Shaping a Minibinder for a RelE/ParE Family Toxin

An arginine projects from a helix of the target, its charged tip close to an alanine and a leucine. The target is a RelE/ParE family toxin from a type II toxin-antitoxin system of Campylobacterales, and the binder is an 86-residue miniprotein that meets it mainly through its second and fourth helices. All structures and binding outcomes here are computed rather than measured.

Target sequence: MFDVQTLNEQVDNQIKELPVSLRAKFLSNMELLAEFGNKLGEPYVSAFGDGLFELRAKGKEGIARGFFTFQKDKIVIIFHCFIKKSQKTPRNELQKARKILSQIKGGK

Starting binder: MTKEEFLKKAKDLGKKQKEAKAKGESYENTEEYKITKSELVFDNIQGSGLSEEHKKNPKGKAVTIEGVKFSPLYVRMALIIYKQSQ

The predicted pose of the binder on its target:
């Protein structure tokens, strides 16, 4: 079992403020991530390299996306969450996610 | 929501889950179940049985309330949301 956490209160609020149906699905997929960890793959998870992953939940309102990384001791940190209608992860969100991930790694 | 509202919603979920299981169905896979479970975590500004159960089980074990199983993730998130509302 993996320990799925959020980076901070901002991320907690990003998840809380998702549309109700997407929030429910995203939370359910966080449980799958806790159970399967690095074995959880498409369509739930995409890998972007360098330890960057994205958890997804698809619904009527679009796609809820949560960038996450693995840490020691089976810890998963979700550090950025947003909703987008397109299937492709926008470049600006990916750039933002890589910056946050760099800060997590540098701050240990 | 209040503790009373929490317990009422949890009891309703447990009843529907039991009724569906008796028919050979899985209510847990329905959108309604997932939405209601999410509400028990995120709309709880006055505290809930989940946050109190986390205090009893600091290692984040799963809890069962009114026949509904809540994973450690749900329990921990409920505590976080409750603390933010204080």
């Amino acid at each position: 079992m993996f320990d799925v956490q959020t980076l901070n209160e901002q991320v907690d609020n990003q998840i809380k403020e998702l549309p109700v149906s997407l929030r429910a699905k995203f939370l359910s997929n966080m449980e799958l991530l806790a159970e399967f960890g690095n074995k959880l793959g498409e369509p739930y998870v995409s890998a972007f390299g360098d330890g960057l992953f994205e958890l997804r939940a698809k619904g009527k309102e679009g796609i809820a996306r949560g960038f996450f990384t693995f840490q020691k001791d089976k810890i998963v940190i979700i550090f950025h969450c947003f909703i987008k209608k397109s299937q492709k992860t926008p470049r600006n969100e990916l750039q933002k996610a890589r910056k946050i991930l760099s800060q997590i790694k540098g701050g240990k | 929501m209040t503790k009373e509202e929490f317990l009422k919603k949890a009891k309703d979920l447990g009843k529907k889950q039991k009724e569906a299981k008796a028919k050979g169905e899985s209510y847990e896979n329905t959108e309604e179940y997932k939405i209601t479970k999410s509400e028990l975590v995120f709309d709880n500004i006055q505290g809930s049985g989940l946050s109190e159960e986390h205090k009893k089980n600091p290692k984040g074990k799963a809890v069962t309330i009114e026949g509904v199983k809540f994973s450690p993730l749900y329990v921990r998130m409920a505590l976080i949301i409750y603390k933010q509302s204080q």

Each step mutates the running best, which at first is the starting binder. Mutations always refer to binder residues.

Swapping in Arg76→Ala is predicted to weaken binding. In helix 4, Arg76 forms a salt bridge with target Asp3 and a hydrogen bond to the backbone of target Val4. Alanine holds no steady contact, presumably lacking both the reach and the charge, so Arg76 stays.

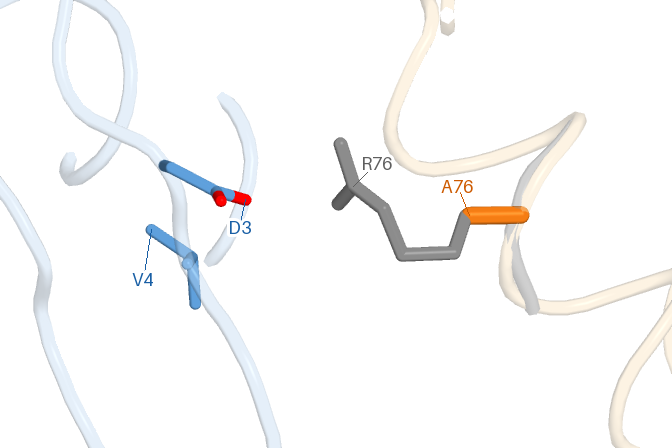
Arg76→Ala beside target Asp3 and Val4, with the old side chain gray, the new one orange and target residues blue. Here and below, any dashes link polar atoms that lie close in one sampled model; a bond that most other predictions lack is treated as absent in the text.

For Glu31→Arg/Glu39→Tyr/Phe42→Leu, the computed effect on binding is strongly unfavorable. All three lie in helix 2, where Glu31 hydrogen-bonds to target Ser21, Glu39 grazes target Arg23, and Phe42 rests against target Ile15, Lys16, Arg23 and Leu27. The variant cannot be placed reliably on the target and is dropped, with no single mutation identifiable as the cause.

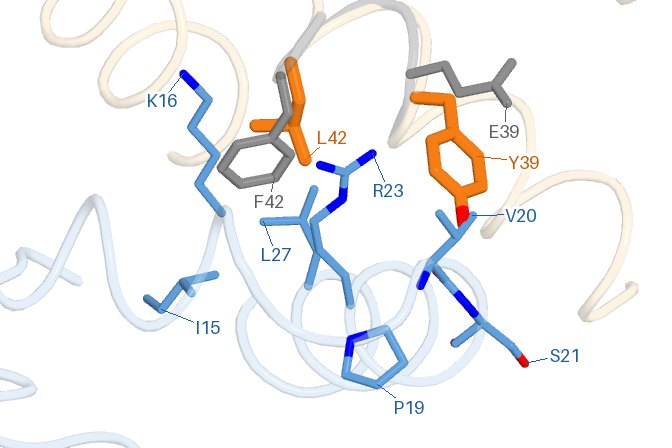
Phe42→Leu and Glu39→Tyr, laid onto the earlier pose, near target Ile15, Lys16, Arg23 and Leu27.

The predicted effect of Glu31→Gln/Ile35→Gly/Ile81→Thr is detrimental. Gln31 keeps the bond to target Ser21 and also touches target Lys25. Ile35 had covered target Ser21 and Ala24, and Ile81 target Lys16, but their smaller replacements only brush Ala24 and Lys16, respectively. Binder Arg76 trades its bond to target Val4 for links to target Thr6 and Asp12. Lost packing and glycine's poor fit in a helix are plausible causes, and the set is discarded.

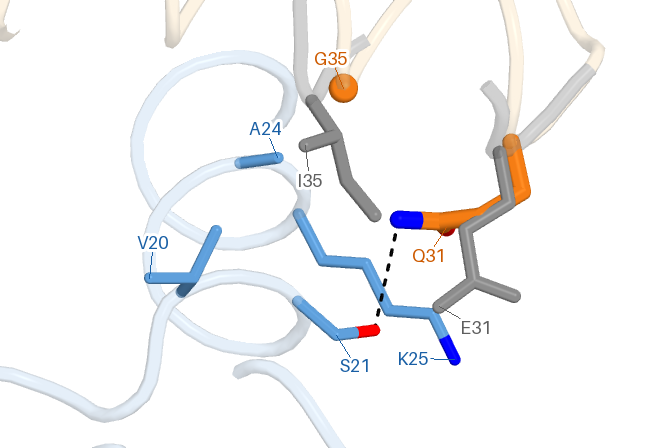
Glu31→Gln and Ile35→Gly near target Ser21, Ala24 and Lys25.

The Phe42→Ile variant is expected to perform worse than the running best. The ring had spanned target Ile15, Lys16, Arg23 and Leu27, whereas isoleucine scarcely reaches Arg23. Binder Ile35 also loses target Ala24, and new contacts from binder Glu31 to target Lys25 and binder Leu73 to target Val4 do not compensate. This patch seems to suit a broad ring better than a short, branched chain, and Phe42 is retained.

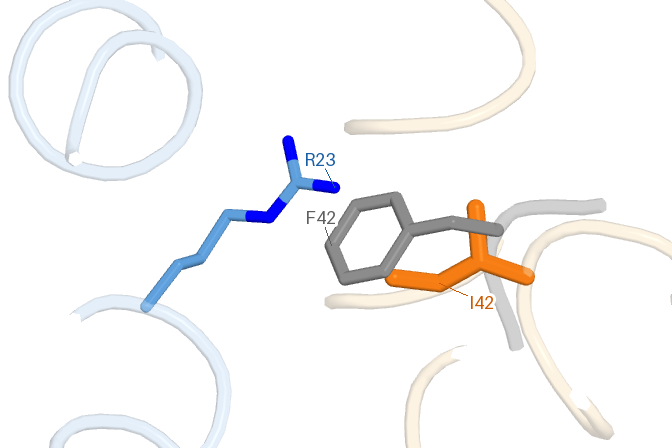
Phe42→Ile beside target Arg23, with the old binder laid onto the new pose.

Following Ser38→Asp, the modelled complex shows improved binding. Serine in helix 2 hydrogen-bonds to target Arg23 and touches target Ala24. Aspartate lies against both and forms a salt bridge with the arginine, while binder Lys34 replaces Ile35 against target Ala24. Pairing the arginine with an opposite charge probably explains the gain, and Asp38 is carried forward.

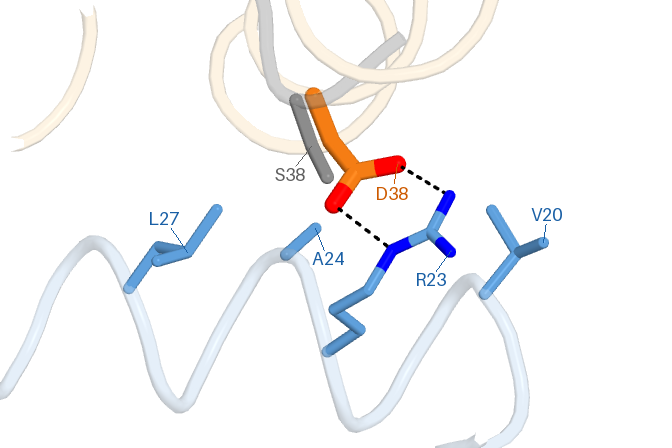
Ser38→Asp among target Val20, Arg23, Ala24 and Leu27.

The effect of Ile45→Ala, judged against the running best, is a predicted improvement. Neither side chain at this loop position contacts the target steadily, so the contacts do not explain the result. Ala45 is kept.

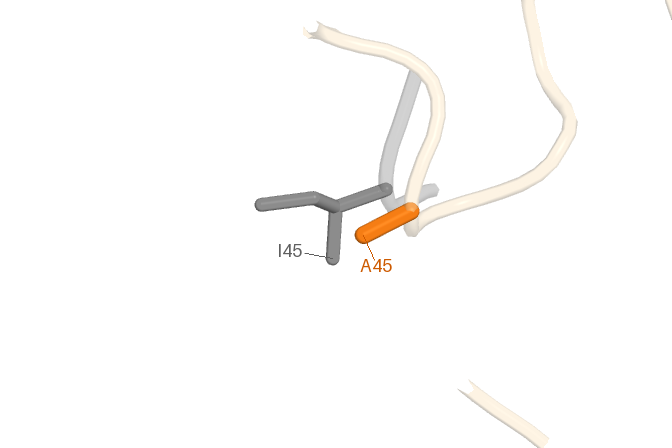
Ile45→Ala, with no target residue close enough to draw.

Introducing Gln84→His is expected to leave a weaker binder. Near the end of helix 4, glutamine hydrogen-bonds to target Glu9, Asn13 and Lys16, while histidine engages only Glu9. A flexible amide that both donates and accepts hydrogen bonds appears better matched to these mixed partners than a rigid ring. Gln84 remains.

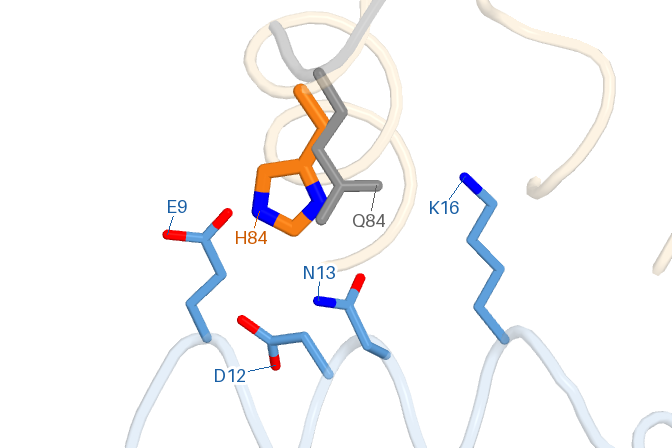
Gln84→His near target Glu9, Asp12, Asn13 and Lys16.

For Gln84→Glu, the predicted effect on binding is unfavorable. Glutamate forms a salt bridge with target Lys16, and binder Met77 gains contact with target Asp12, but the bonds to target Glu9 and Asn13 disappear. A carboxylate cannot donate hydrogen bonds and may be repelled by that neighboring acid, so a new salt bridge need not be a net gain. Glutamine again stays.

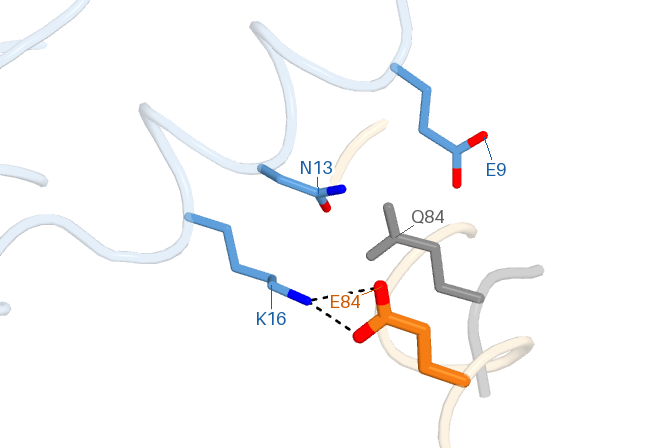
Gln84→Glu near target Glu9, Asn13 and Lys16.

The computed effect of Phe42→Lys/Leu73→Ala/Tyr74→Leu is severely detrimental. In the running best, Phe42 lies against target Lys16, Arg23 and Leu27, while in helix 4 Leu73 meets target Met30 and Tyr74 meets target Leu27 and Glu31. No dependable binding arrangement emerges for the variant, which is rejected. Removing so much nonpolar surface at once probably undermines the center of the interface.

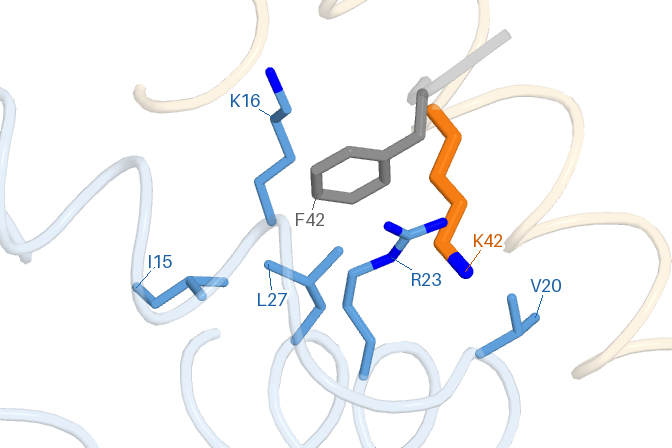
Phe42→Lys, laid onto the earlier pose, near target Lys16, Arg23 and Leu27.

The Asp38→Gln variant is predicted to perform far worse than the running best. Glutamine still touches target Ala24, but offers target Arg23 a neutral hydrogen bond in place of the salt bridge. Serine and glutamine both make such a bond and both trail aspartate, which suggests that charge matters here, though glutamine's extra length may also cost something. Asp38 is retained.

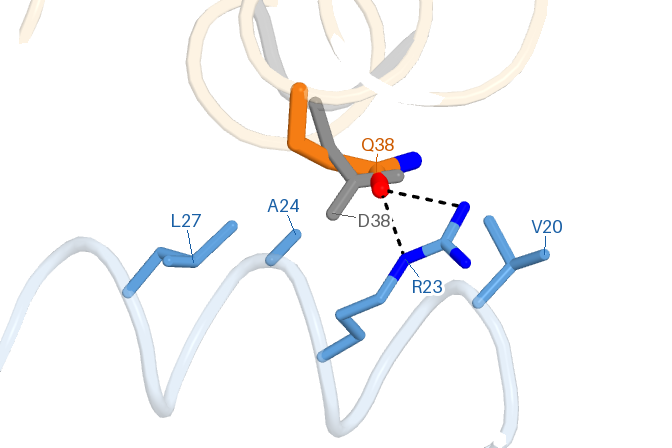
Asp38→Gln among target Val20, Arg23, Ala24 and Leu27.

Following Thr36→Val/Ser48→Phe/Leu73→Tyr, the complex shows improved predicted binding. Positions 36, in helix 2, and 48, in a loop, have no lasting target contact before or after. Leu73 touched only target Met30, whereas tyrosine also reaches target Thr6 and Ile15 and hydrogen-bonds to target Asp12. Binder Glu31, Ser71 and Met77 add contacts with target Lys25, Glu31 and Asp12, respectively. This step alone cannot apportion the credit, and all three mutations are carried forward.

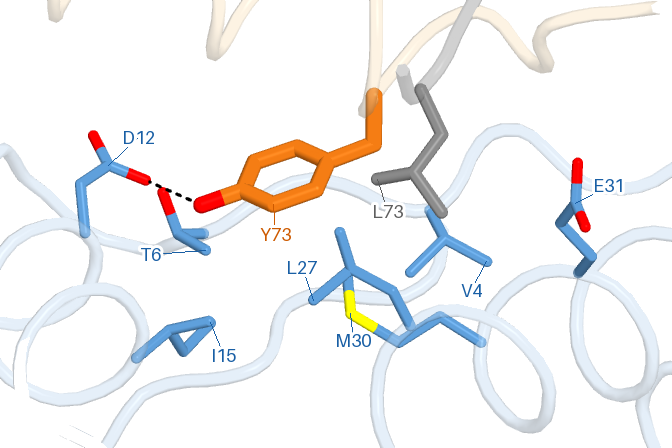
Leu73→Tyr near target Thr6, Asp12, Ile15 and Met30.

The effect of Glu31→Gln/Phe70→Met/Ile81→Thr, judged against the running best, is a large reduction in computed binding. Gln31 holds target Ser21 but loses target Lys25, and Thr81 gives up a faint contact with target Lys16. Position 70, in a strand, has no steady target contact either way. Meanwhile binder Tyr73 loses target Thr6, Asp12 and Ile15, so the harm may be indirect, perhaps through altered support for the tyrosine. The set is dropped.

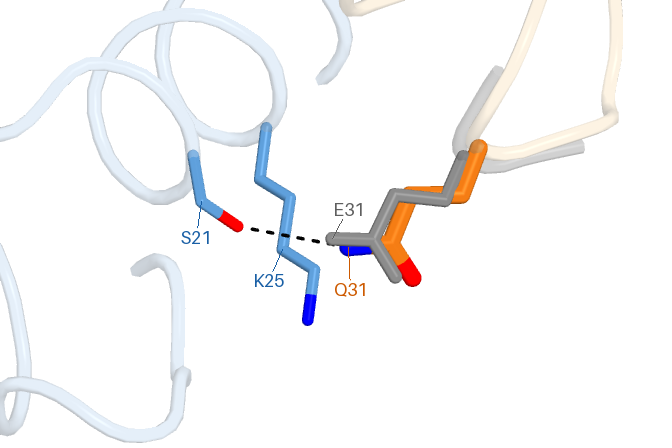
Glu31→Gln beside target Ser21 and Lys25.

Swapping in Ser51→Ile is predicted to strengthen binding. Neither residue at this helix 3 position engages the target. Elsewhere, binder Tyr73 gains target Leu27 and binder Glu31 loses target Lys25. A small adjustment within the binder is possible, but the contacts give no direct explanation. Ile51 joins the running best.

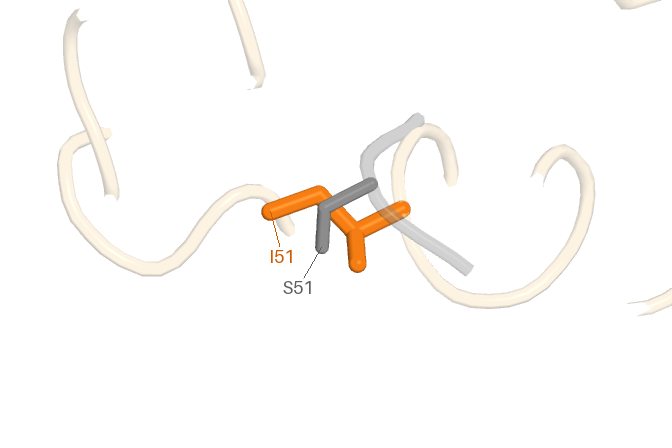
Ser51→Ile, with no target residue near enough to show.

For Tyr73→Leu, the modelled effect on binding is unfavorable. Tyrosine lies against target Thr6, Asp12, Ile15, Leu27 and Met30 and hydrogen-bonds to the aspartate, while leucine settles on target Val4, Met30 and Glu31. This reversal isolates one member of the earlier triple mutation and shows that Tyr73 contributes in its own right, probably by combining a wide ring with a polar tip. It stays.

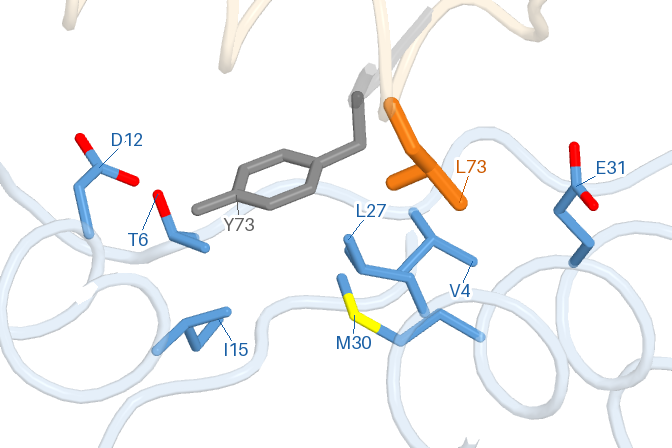
Tyr73→Leu near target Val4, Thr6, Asp12, Ile15, Leu27, Met30 and Glu31.

The predicted effect of Glu31→Ala is about neutral. Alanine loses the hydrogen bond to target Ser21, while binder Lys83 gains a salt bridge with target Glu9. Either the lost bond is worth little or the new pair offsets it. The running best is unchanged.

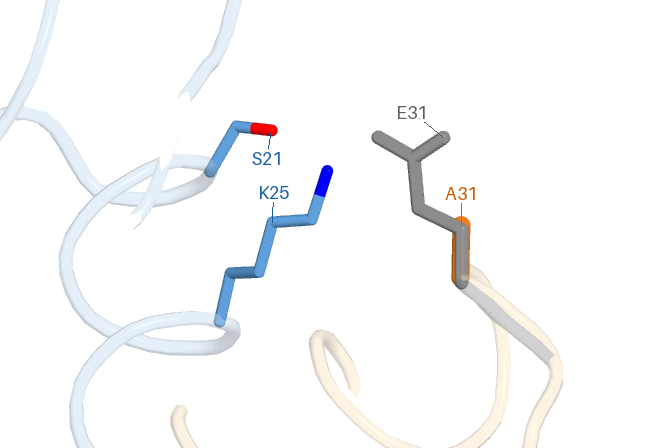
Glu31→Ala beside target Ser21 and Lys25.

The Glu31→Tyr/Arg76→Tyr/Gln84→Glu variant is expected to perform far worse than the running best. Tyr31 loses target Ser21, Tyr76 reduces a salt bridge with target Asp12 to a hydrogen bond, and Glu84 pairs with target Lys16 while abandoning target Glu9 and Asn13. The binder shifts, bringing its Met77 onto target Leu27 and its Ile81 onto target Arg23. Binder Lys34 leaves target Ala24 and Ser28, and the salt bridge from binder Asp38 to target Arg23 breaks. The combined polar losses likely outweigh the new packing, and the variant is discarded.

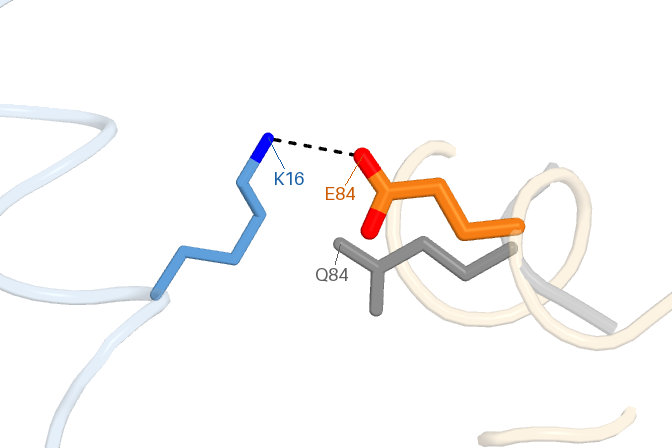
Gln84→Glu beside target Lys16, with the old binder laid onto the new pose.

Following Glu31→Asp, the modelled complex shows essentially unchanged binding. The shorter acid exchanges the hydrogen bond to target Ser21 for a salt bridge with target Lys25. Together with the alanine result, this suggests that neither contact counts for much. The binder keeps Glu31.

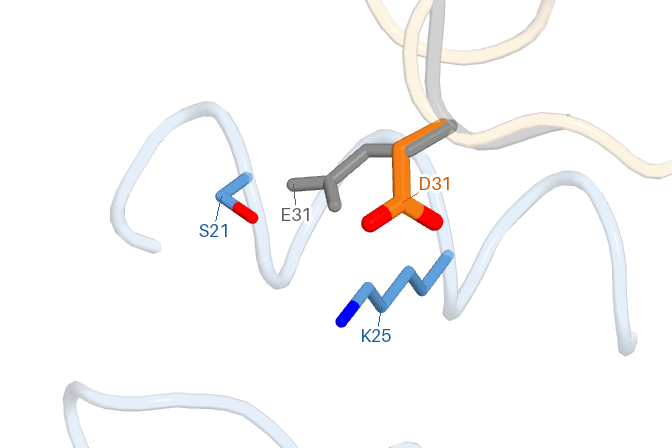
Glu31→Asp beside target Ser21 and Lys25.

The effect of Lys34→Ala/Lys37→Pro/Lys61→Ala, judged against the running best, is a steep reduction in predicted binding. In helix 2, Lys34 lies along target Ala24 and Ser28 and Lys37 forms a salt bridge with target Glu31, while the loop residue Lys61 has no steady partner on the target. The variant's placement is too uncertain to read contacts from, and it is rejected. Proline may disrupt the helix, but that cannot be separated from the loss of the lysines.

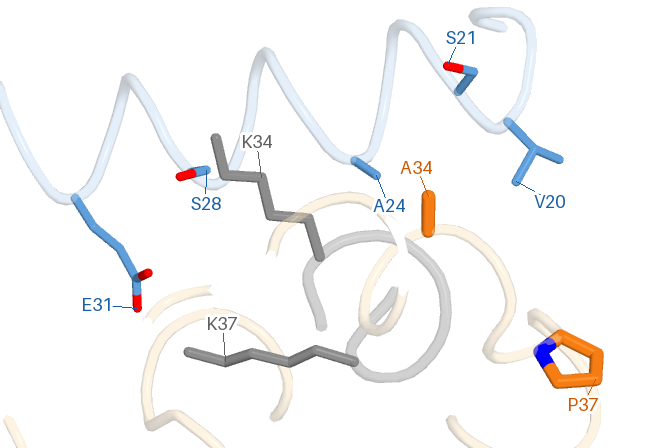
Lys34→Ala and Lys37→Pro, laid onto the earlier pose, near target Ala24, Ser28 and Glu31.

The best design overall carries Thr36→Val/Ser38→Asp/Ile45→Ala/Ser48→Phe/Ser51→Ile/Leu73→Tyr. It is predicted to bind far better than the starting binder, with a confidently modelled interface.

Final binder: MTKEEFLKKAKDLGKKQKEAKAKGESYENTEEYKIVKDELVFDNAQGFGLIEEHKKNPKGKAVTIEGVKFSPYYVRMALIIYKQSQ

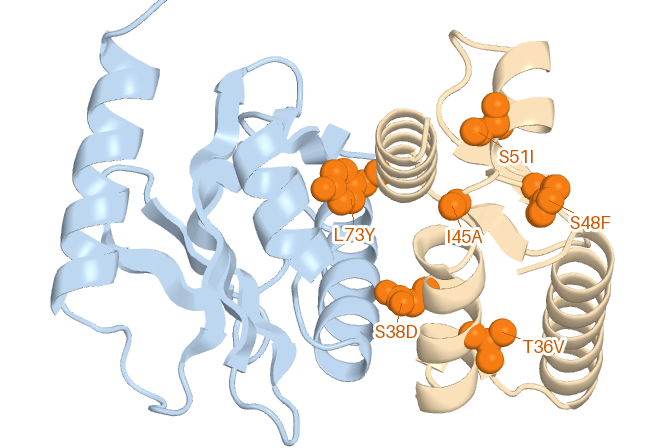
The whole final complex, with the target pale blue, the binder pale orange and side chains that differ from the start as orange spheres.

The predictions favor a binder with an aromatic center and well-matched polar residues around it. Binder Phe42, Tyr73 and Tyr74 gather around target Leu27, with Tyr73 extending to target Ile15, Met30 and Asp12. Around them, the preferred residues are aspartate at 38 for target Arg23, arginine at 76 for a target acid (Asp12 in the final design), and glutamine at 84 for target Glu9, Asn13 and Lys16. Binder Lys34 and Lys37 add contacts, although neither is tested alone. Binder position 31 tolerates alanine or aspartate, and Ala45 and Ile51 are favored without steady target contact.

The predictions weigh against replacing the rings at binder positions 42 and 73 with smaller aliphatic chains, removing the charge at 38 or 76, and exchanging the amide at 84 for histidine or glutamate. Glycine and proline in helix 2 also look best avoided, though that evidence comes only from combined mutations.